# Designing a minibinder against an immunity protein 63 domain

The target is a bacterial immunity protein 63 domain-containing protein.

Target sequence: MNSHSLSEIKREIEQIGRRLGCPRNCLPTFGFSEDFGCPHIEVNASGLHYVVVERGVELERKTTHDLNDLLYIVFEAVTFSMAGDYELKHRIPGQDSRRILFRRQLELLGSVDADWVTRLRQDQHKILACNPFNDGVESAR

Starting binder: VSAIKAYLDLRIIKTYLRYIEKGDVFDKMSIEEKLDVLNDLQEYAKSLDPEDKKYYSKKIDEYLEKVKN

Structure prediction before any mutation:
């Protein structure tokens, strides 16, 4: 049983977005899909849902009953997008773009929630354990 | 290619293509910087599932042609 309304979730997300300084188009929509790979939030008896639709197909649905978990899912995606914009502006040729991307994402999320930074760092570590940074020396050939 | 790498690479491609389509930063880059970004995305596209690889490689190639012309 959800104790959170869509209106409450919208207010929380918008408040955090303002503190983060994120563009409006980085935030999800609430209760409806814009398609085009843009996320939206659904709330029903089954839980809190983060949903991505593209070309008329639902590509992702992440369900949770915990508001903090939903907010992490949202702001991990928001900070990933903001970090991509930052990397594009500060790109270092020949360097693995994930170096700037991952570092910036942690900096952005850290302005919001310290426990979320710990979670994100662990997730990034899992990725890098299997797919270490590669600064392109071998691939440049 | 691991499922984790393919998922991350897809997220990167989608994110960067959105910013390229907006044009705010990308349009102001030099030809060499534009090619660096687009070639990077082509490399990421190699790890995608066949359907996504075909779709995104085509989109990236279209941008490569625009930059070279």
């Amino acid at each position: 049983m959800n104790s959170h309304s869509l209106s409450e979730i919208k207010r929380e997300i918008e408040q955090i977005g303002r503190r983060l300084g994120c563009p409006r188009n980085c935030l999800p929509t609430f209760g409806f899909s814009e398609d085009f790979g843009c996320p939206h939030i659904e709330v029903n008896a089954s839980g809190l849902h983060y949903v991505v639709v593209e070309r008329g197909v639902e590509l992702e649905r992440k369900t949770t009953h915990d508001l903090n978990d939903l907010l992490y899912i949202v702001f991990e995606a928001v900070t990933f997008s903001m970090a991509g914009d930052y990397e594009l502006k500060h790109r270092i040729p020949g360097q693995d773009s994930r170096r700037i991307l991952f570092r910036r994402q942690l900096e952005l999320l850290g302005s919001v929630d310290a426990d979320w930074v710990t979670r994100l760092r662990q997730d990034q570590h899992k990725i890098l354990a299997c797919n270490p940074f590669n600064d392109g020396v071998e691939s440049a050939r | 290619v691991s499922a984790i790498k393919a998922y991350l690479d897809l997220r990167i491609i989608k994110t960067y293509l959105r910013y390229i389509e907006k044009g705010d930063v990308f349009d102001k880059m030099s030809i060499e910087e534009k090619l660096d970004v687009l070639n990077d995305l082509q490399e990421y596209a190699k790890s995608l599932d066949p359907e996504d690889k075909k779709y995104y490689s085509k989109k990236i190639d279209e941008y490569l042609e625009k930059v070279k012309n």

Every structure and binding outcome here is a computed prediction, and none has been checked by experiment.

## The first helix and the loop after it

What does Y7K+R11N do to the starting binder? In its first helix, Tyr7 lies against the target's Glu60 and hydrogen-bonds to it, while Arg11 forms a salt bridge with target Glu76 and rests on Phe80.

Result: Predicted affinity is far lower, so the starting design remains the incumbent, the best so far. Lys7 finds no lasting partner, Asn11 keeps only Phe80, and the salt bridge from binder Lys14 to target Glu54 also disappears. Asparagine is probably too short to reach Glu76, though either mutation could be responsible.

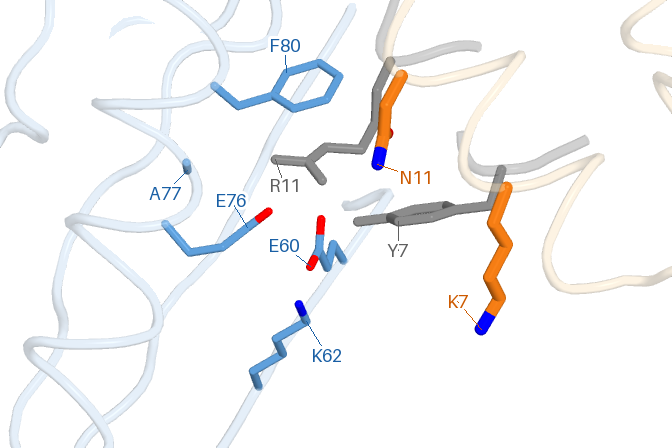
Y7K+R11N near target Glu60, Glu76 and Phe80, with old side chains in gray, new ones in orange and target residues in blue. Dashes in these pictures mark polar contacts in a single prediction; the text follows the consensus of the predictions, so the two can differ.

How about I12V+Y56F, which trims a methyl group and a hydroxyl? Binder Ile12 nestles among target Phe80, Arg98 and Leu101, and Tyr56, in the third helix, hydrogen-bonds to target Glu54.

Result: The pair is predicted to diminish binding greatly and is dropped. The binder cannot be placed reliably, so there are no new contacts to read. Valine may underfill the Phe80 patch, or the missing hydroxyl may matter.

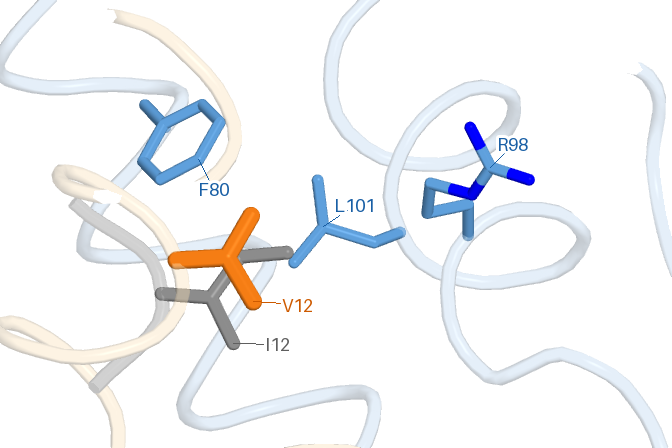
I12V beside target Phe80, Arg98 and Leu101.

Can the loop after the first helix take M29H? Binder Met29 leans on target Leu88.

Result: Predicted affinity is lower, and methionine stays. His29 only grazes Leu88, and binder Tyr19 stops packing against target Ser81. A rigid, polar ring probably covers a leucine less well than a flexible, greasy chain.

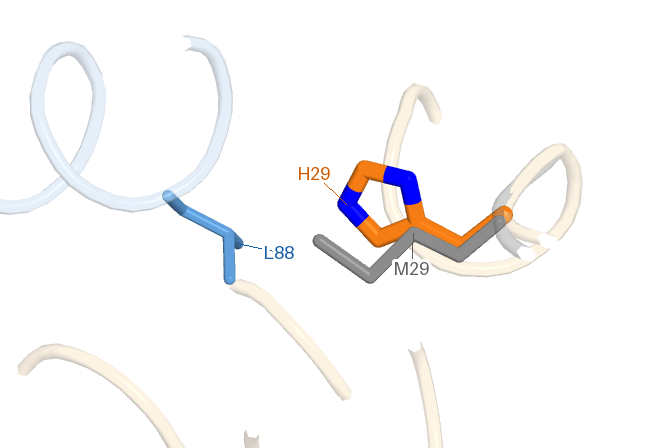
M29H next to target Leu88.

## The second helix and the region around target Glu87 and Arg91

Does N39Y matter, given that Asn39, in the binder's second helix, has no regular contact with the target?

Result: The mutation is predicted to boost binding, and this variant becomes the incumbent. Tyr39 has no regular partner in this model either, so the contacts do not explain the gain. Tyrosine generally suits a helix better than asparagine, which might contribute.

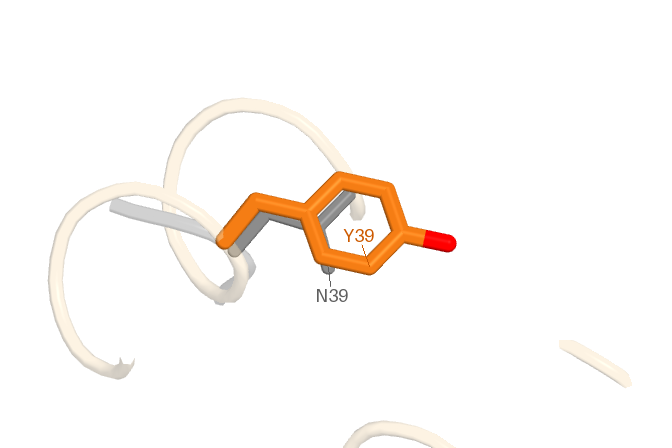
N39Y, with no target residue near enough to be drawn.

What follows from T15Y+Y16F in the first helix? Binder Thr15 brushes target Phe80, Ser81 and Gly84. Tyr16 lies across Gly84, Glu87 and Leu88 and hydrogen-bonds to Glu87.

Result: Predicted affinity is much lower, and the incumbent stands. No dependable bound arrangement emerges. Tyrosine may be too large for the space at position 15, and Phe16 lacks the hydroxyl for bonding to Glu87, but the two effects cannot be separated.

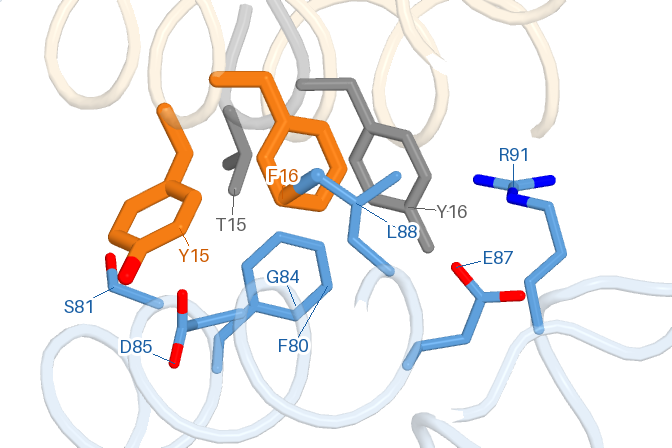
T15Y+Y16F with target Phe80, Ser81, Gly84, Glu87 and Leu88.

Where does D36N+D40Y lead? Asp36 and Asp40, a turn apart on the binder's second helix, each form a salt bridge with target Arg91.

Result: This variant is predicted to diminish binding sharply and is set aside. Asn36 just skims Arg91, Pro93 and Glu138 of the target. Tyr40 presses against Arg91, Gln95, Val137 and Glu138 and hydrogen-bonds to the Gln95 backbone. Binder Glu43 gains target Val137, but Ile12 loses Leu101 and Tyr16 no longer packs against Glu87. The ring may shift the binder just as the charge pairing with Arg91 is removed.

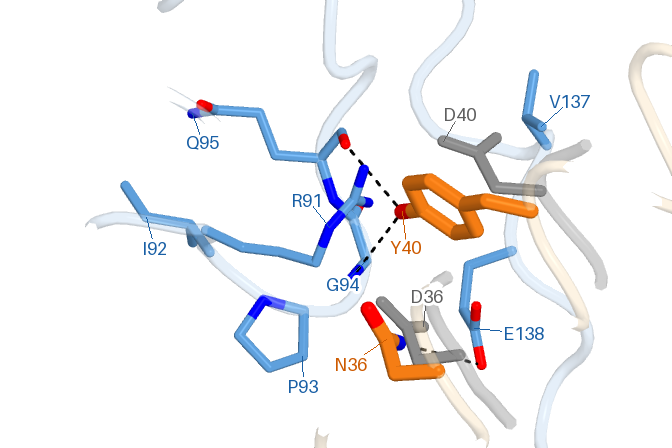
D36N+D40Y around target Arg91, Pro93, Gln95, Val137 and Glu138.

## The charged rim and the binder's N-terminal end

What happens when two tyrosines become charged residues in Y44R+Y55E? Tyr44, in the binder's second helix, hydrogen-bonds to target Ser97. Tyr55, in the third, hydrogen-bonds to target Arg55.

Result: Predicted affinity is higher, and both mutations join Tyr39 in the incumbent. Arg44 keeps the Ser97 bond and adds a salt bridge to target Asp96, while Glu55 pairs with target Arg55. Binder Val1 now meets target Cys130, and Tyr39 meets Arg141. The new charge pairing plausibly outweighs having Arg44 near target Arg98 and Glu55 near target Glu54, although neither mutation is tested alone.

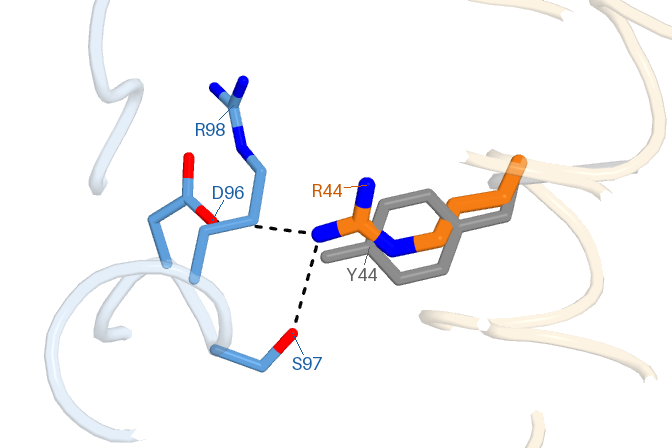
Y44R facing target Asp96, Ser97 and Arg98.

How does V1G+K14N fare? Val1, at the binder's tip, sits against target Cys130, and Lys14 in the first helix has a salt bridge to target Glu54.

Result: The incumbent holds, because predicted affinity is lower. Gly1 hardly reaches Cys130 and Asn131, Asn14 has no stable partner, and binder Tyr7 stops packing against target Glu60. Lost contacts may be the cause, or a less stable first helix, since glycine and asparagine are both poor helix formers.

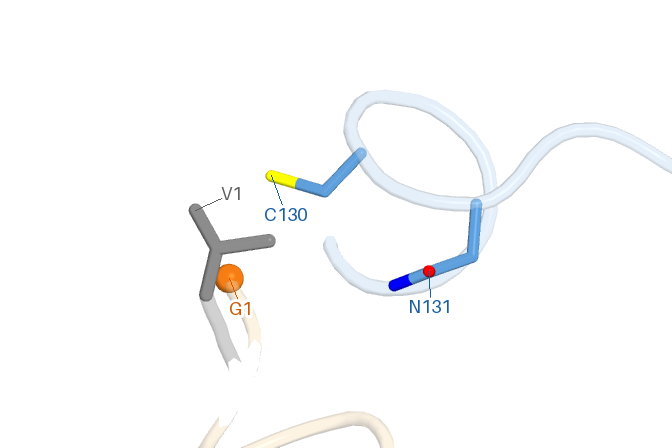
V1G near target Cys130 and Asn131.

Is Y7D+R11Q any different from the earlier pair at these positions? Binder Tyr7 now hydrogen-bonds to target Glu60 and Lys62, and Arg11 still engages Glu76 and Phe80.

Result: Again the mutations are predicted to diminish binding greatly, and neither is kept. Asp7 holds on to nothing, Gln11 retains only Phe80, and binder Tyr39 leaves target Arg141. Both variants remove the ring at 7 and the link to Glu76, which suggests that at least one of these matters considerably.

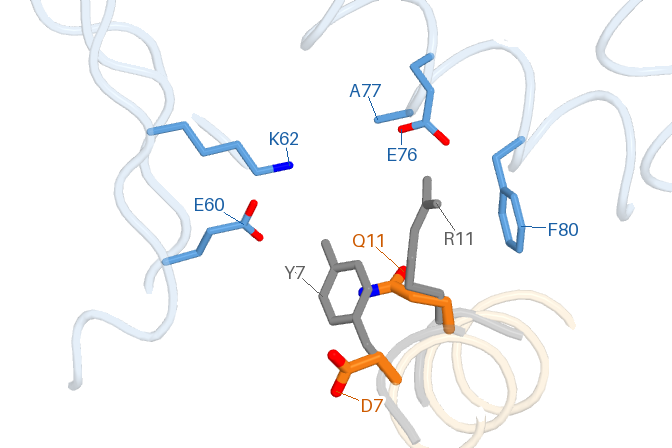
Y7D+R11Q with target Glu60, Lys62, Glu76 and Phe80.

What about K5L+E43A? Lys5, in the binder's first helix, lies against target Asn131, and Glu43, in the second, against target Val137.

Result: Predicted affinity is about the same, and the incumbent is retained. Leu5 spreads over Ile127, Cys130 and Asn131, while Ala43 falls out of contact. A gain may cancel a loss, or both positions may matter little.

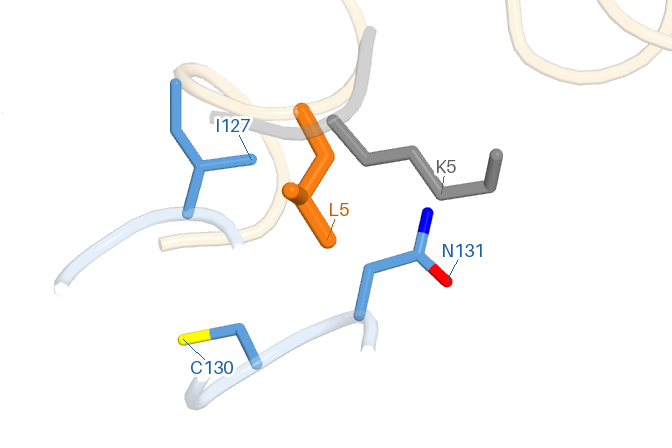
K5L beside target Ile127, Cys130 and Asn131.

How much rides on the charges removed by D36N+E55Y? Binder Asp36 pairs with target Arg91 and touches Pro93, but lies near the like-charged Glu138. Binder Glu55 pairs with target Arg55, close to Glu54.

Result: Predicted binding is essentially unchanged, so the variant is not adopted. Asn36 hydrogen-bonds to Arg91 and Glu138, Tyr55 only grazes Arg55, and binder Val1 leaves target Cys130. Each mutation gives up an attraction along with a repulsion, which may even out. In hindsight, this hints that Arg44 drove the gain from Y44R+Y55E, and that D36N+D40Y suffered from Tyr40 or from losing both acids together.

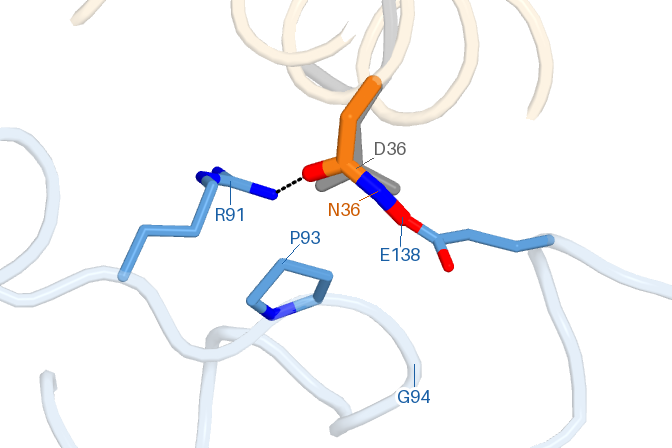
D36N among target Arg91, Pro93 and Glu138.

## The target's central helix and its surroundings

What comes of Y19L+V25T? Tyr19, in the binder's first helix, hydrogen-bonds to the side chain and backbone of target Ser81 and covers Ser81, Gly84, Asp85 and Leu88. Val25, in the following loop, rests on target Leu88 and Lys89.

Result: Together they are predicted to boost binding, making this the new incumbent. Leu19 gives up Ser81 but keeps Gly84, Asp85 and Leu88. Thr25, similar in shape to valine, preserves the packing and adds a hydrogen bond to Asp85. Binder Thr15 settles onto target Phe80, while packing fades between Val1 and Cys130, Tyr7 and Glu60, and Leu8 and Phe102. The new bond or a closer seating of the helix could explain the gain.

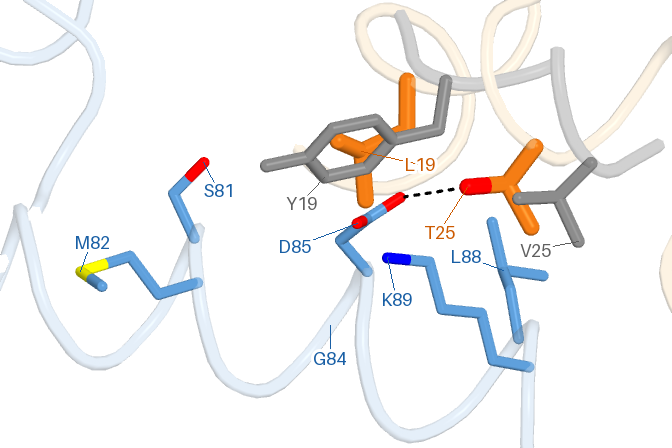
Y19L+V25T along target Ser81, Gly84, Asp85, Leu88 and Lys89.

What is the effect of D40F+E55Q? Binder Asp40 forms a salt bridge with target Arg91, as binder Glu55 does with target Arg55.

Result: Predicted affinity is lower, and both acids stay. Phe40 lies against target Ser97 and Glu138, and Gln55 has no persistent contact. Binder Arg44 loses its bridge to Asp96, Ile12 loses Leu101, and Tyr16 stops packing against Glu87. Since position 55 has gone uncharged before without evident cost, a second aromatic ring at 40 is the likelier cause.

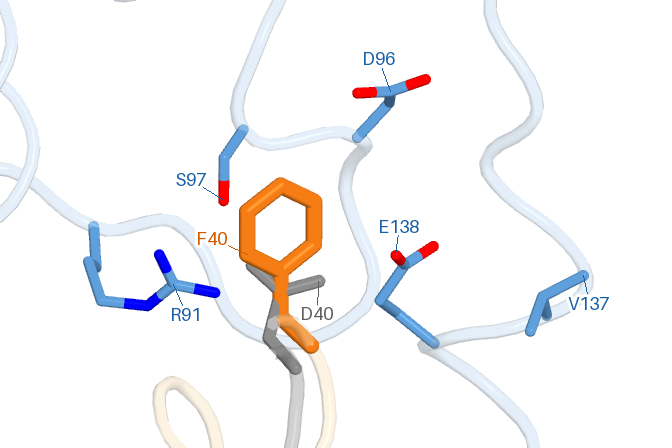
D40F near target Arg91, Asp96, Ser97 and Glu138.

How does the interface respond to L8F? Leu8, in the binder's first helix, sits against target Phe80 and Ile127.

Result: Predicted affinity holds level, and leucine is kept. Phe8 additionally reaches target Arg98 and Phe102, and binder Ile4 gains Cys130. However, Ile12 loses Arg98 and Leu101, and Tyr16 its packing against Glu87. The ring seems to take over space from its neighbor without improving the overall fit.

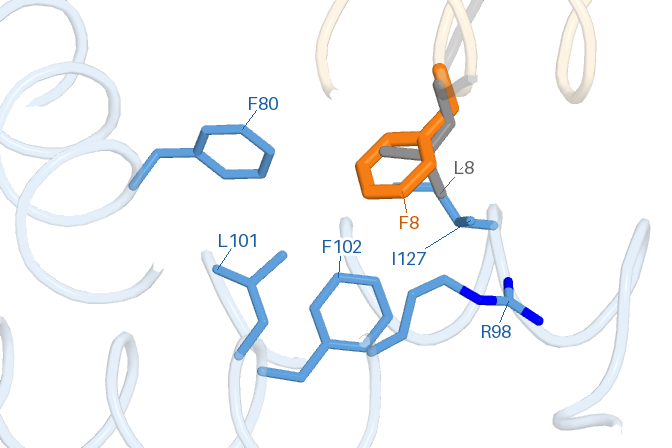
L8F with target Phe80, Arg98, Leu101, Phe102 and Ile127.

Does the third helix register K53Y+K59I? Binder Lys53 has no regular target contact, and Lys59 lies near the like-charged target Arg55.

Result: There is no appreciable change in predicted binding, and the incumbent carries on. Neither new residue engages the target. Any repulsion from Lys59 is probably weak at this edge.

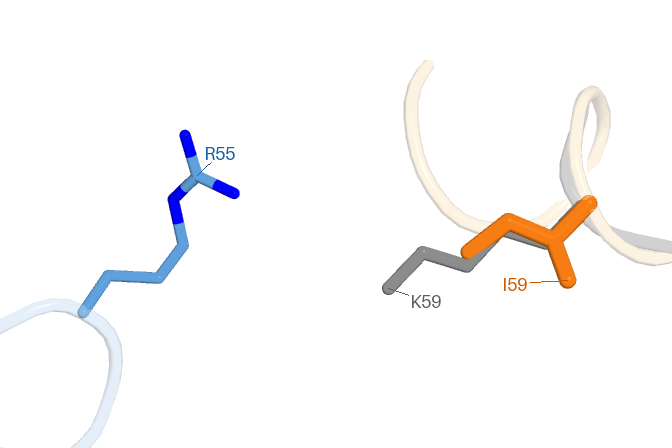
K59I near target Arg55.

What does R11Y+D40Q bring? Binder Arg11 pairs with target Glu76 and rests on Phe80, while Asp40 pairs with target Arg91.

Result: Predicted affinity is comparable, and the variant does not displace the incumbent. Tyr11 hydrogen-bonds to Glu76 and packs against it and Phe80. Gln40 bonds to the side chain and backbone of target Ser97 and touches Glu138. Binder Ile4, Leu8 and Ile12 lose their packing with Ile127, Phe80 and Leu101, respectively. Neither salt bridge appears indispensable when the replacement makes hydrogen bonds and suits the space.

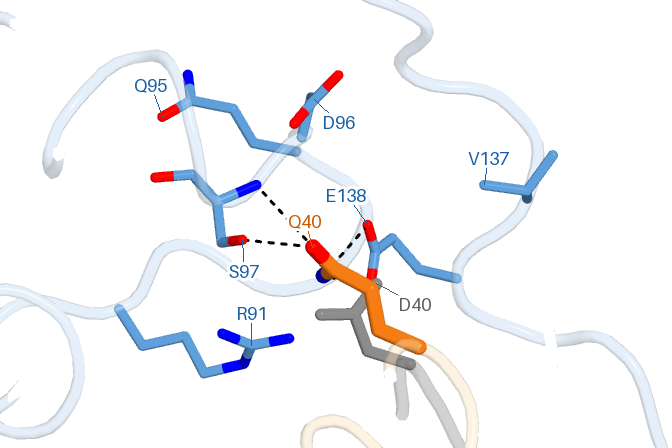
D40Q among target Arg91, Ser97 and Glu138.

## The whole interface

The best design is the incumbent carrying Y19L+V25T+N39Y+Y44R+Y55E. Its predicted affinity is far higher than the starting binder's, and its interface is modelled with confidence.

Final binder: VSAIKAYLDLRIIKTYLRLIEKGDTFDKMSIEEKLDVLYDLQERAKSLDPEDKKEYSKKIDEYLEKVKN

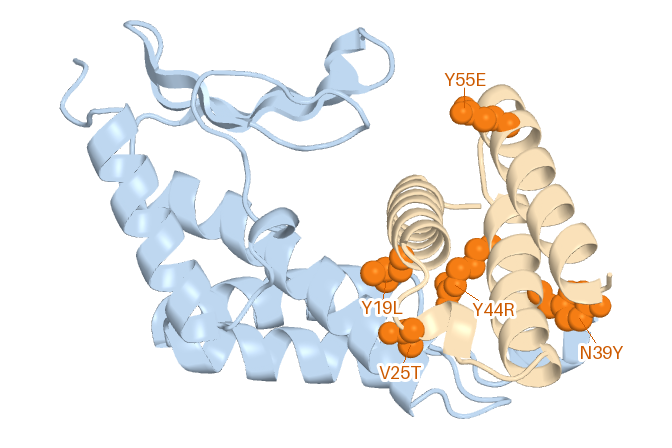
The final complex, with the target in pale blue, the binder in pale orange and the side chains that differ from the start as orange spheres.

What does this target want? Since most mutations came in pairs, individual preferences are partly inferred, but the predictions favor a hydrophobic core with polar partners around it. Binder Ile4, Leu8 and Ile12 cover the target's Phe80, Leu101 and Ile127 patch, where phenylalanine at 8 is tolerated without benefit. Thr15 fits against Phe80 and Ser81, and Tyr16, Leu19, Thr25, Met29 and Val37 surround target Leu88, with Tyr16 bonding to Glu87 and Thr25 to Asp85.

At the rim, the models favor a side chain at 11 long enough to bond with target Glu76, either arginine or tyrosine, with Tyr7 retained. They also favor acids or suitable amides at 36 and 40 near Arg91, arginine at 44 for Asp96 and Ser97, and tyrosine at 39. Binder positions 5, 43, 53, 55 and 59 look more permissive.

The predictions argue against aromatic rings at 40, histidine at 29, and replacing Tyr7 while putting an amide at 11. The pairs I12V+Y56F, T15Y+Y16F and V1G+K14N are likewise best avoided. Extra contacts from one side chain are not enough, as the designs that fare best in the predictions also keep the first helix seated on the target.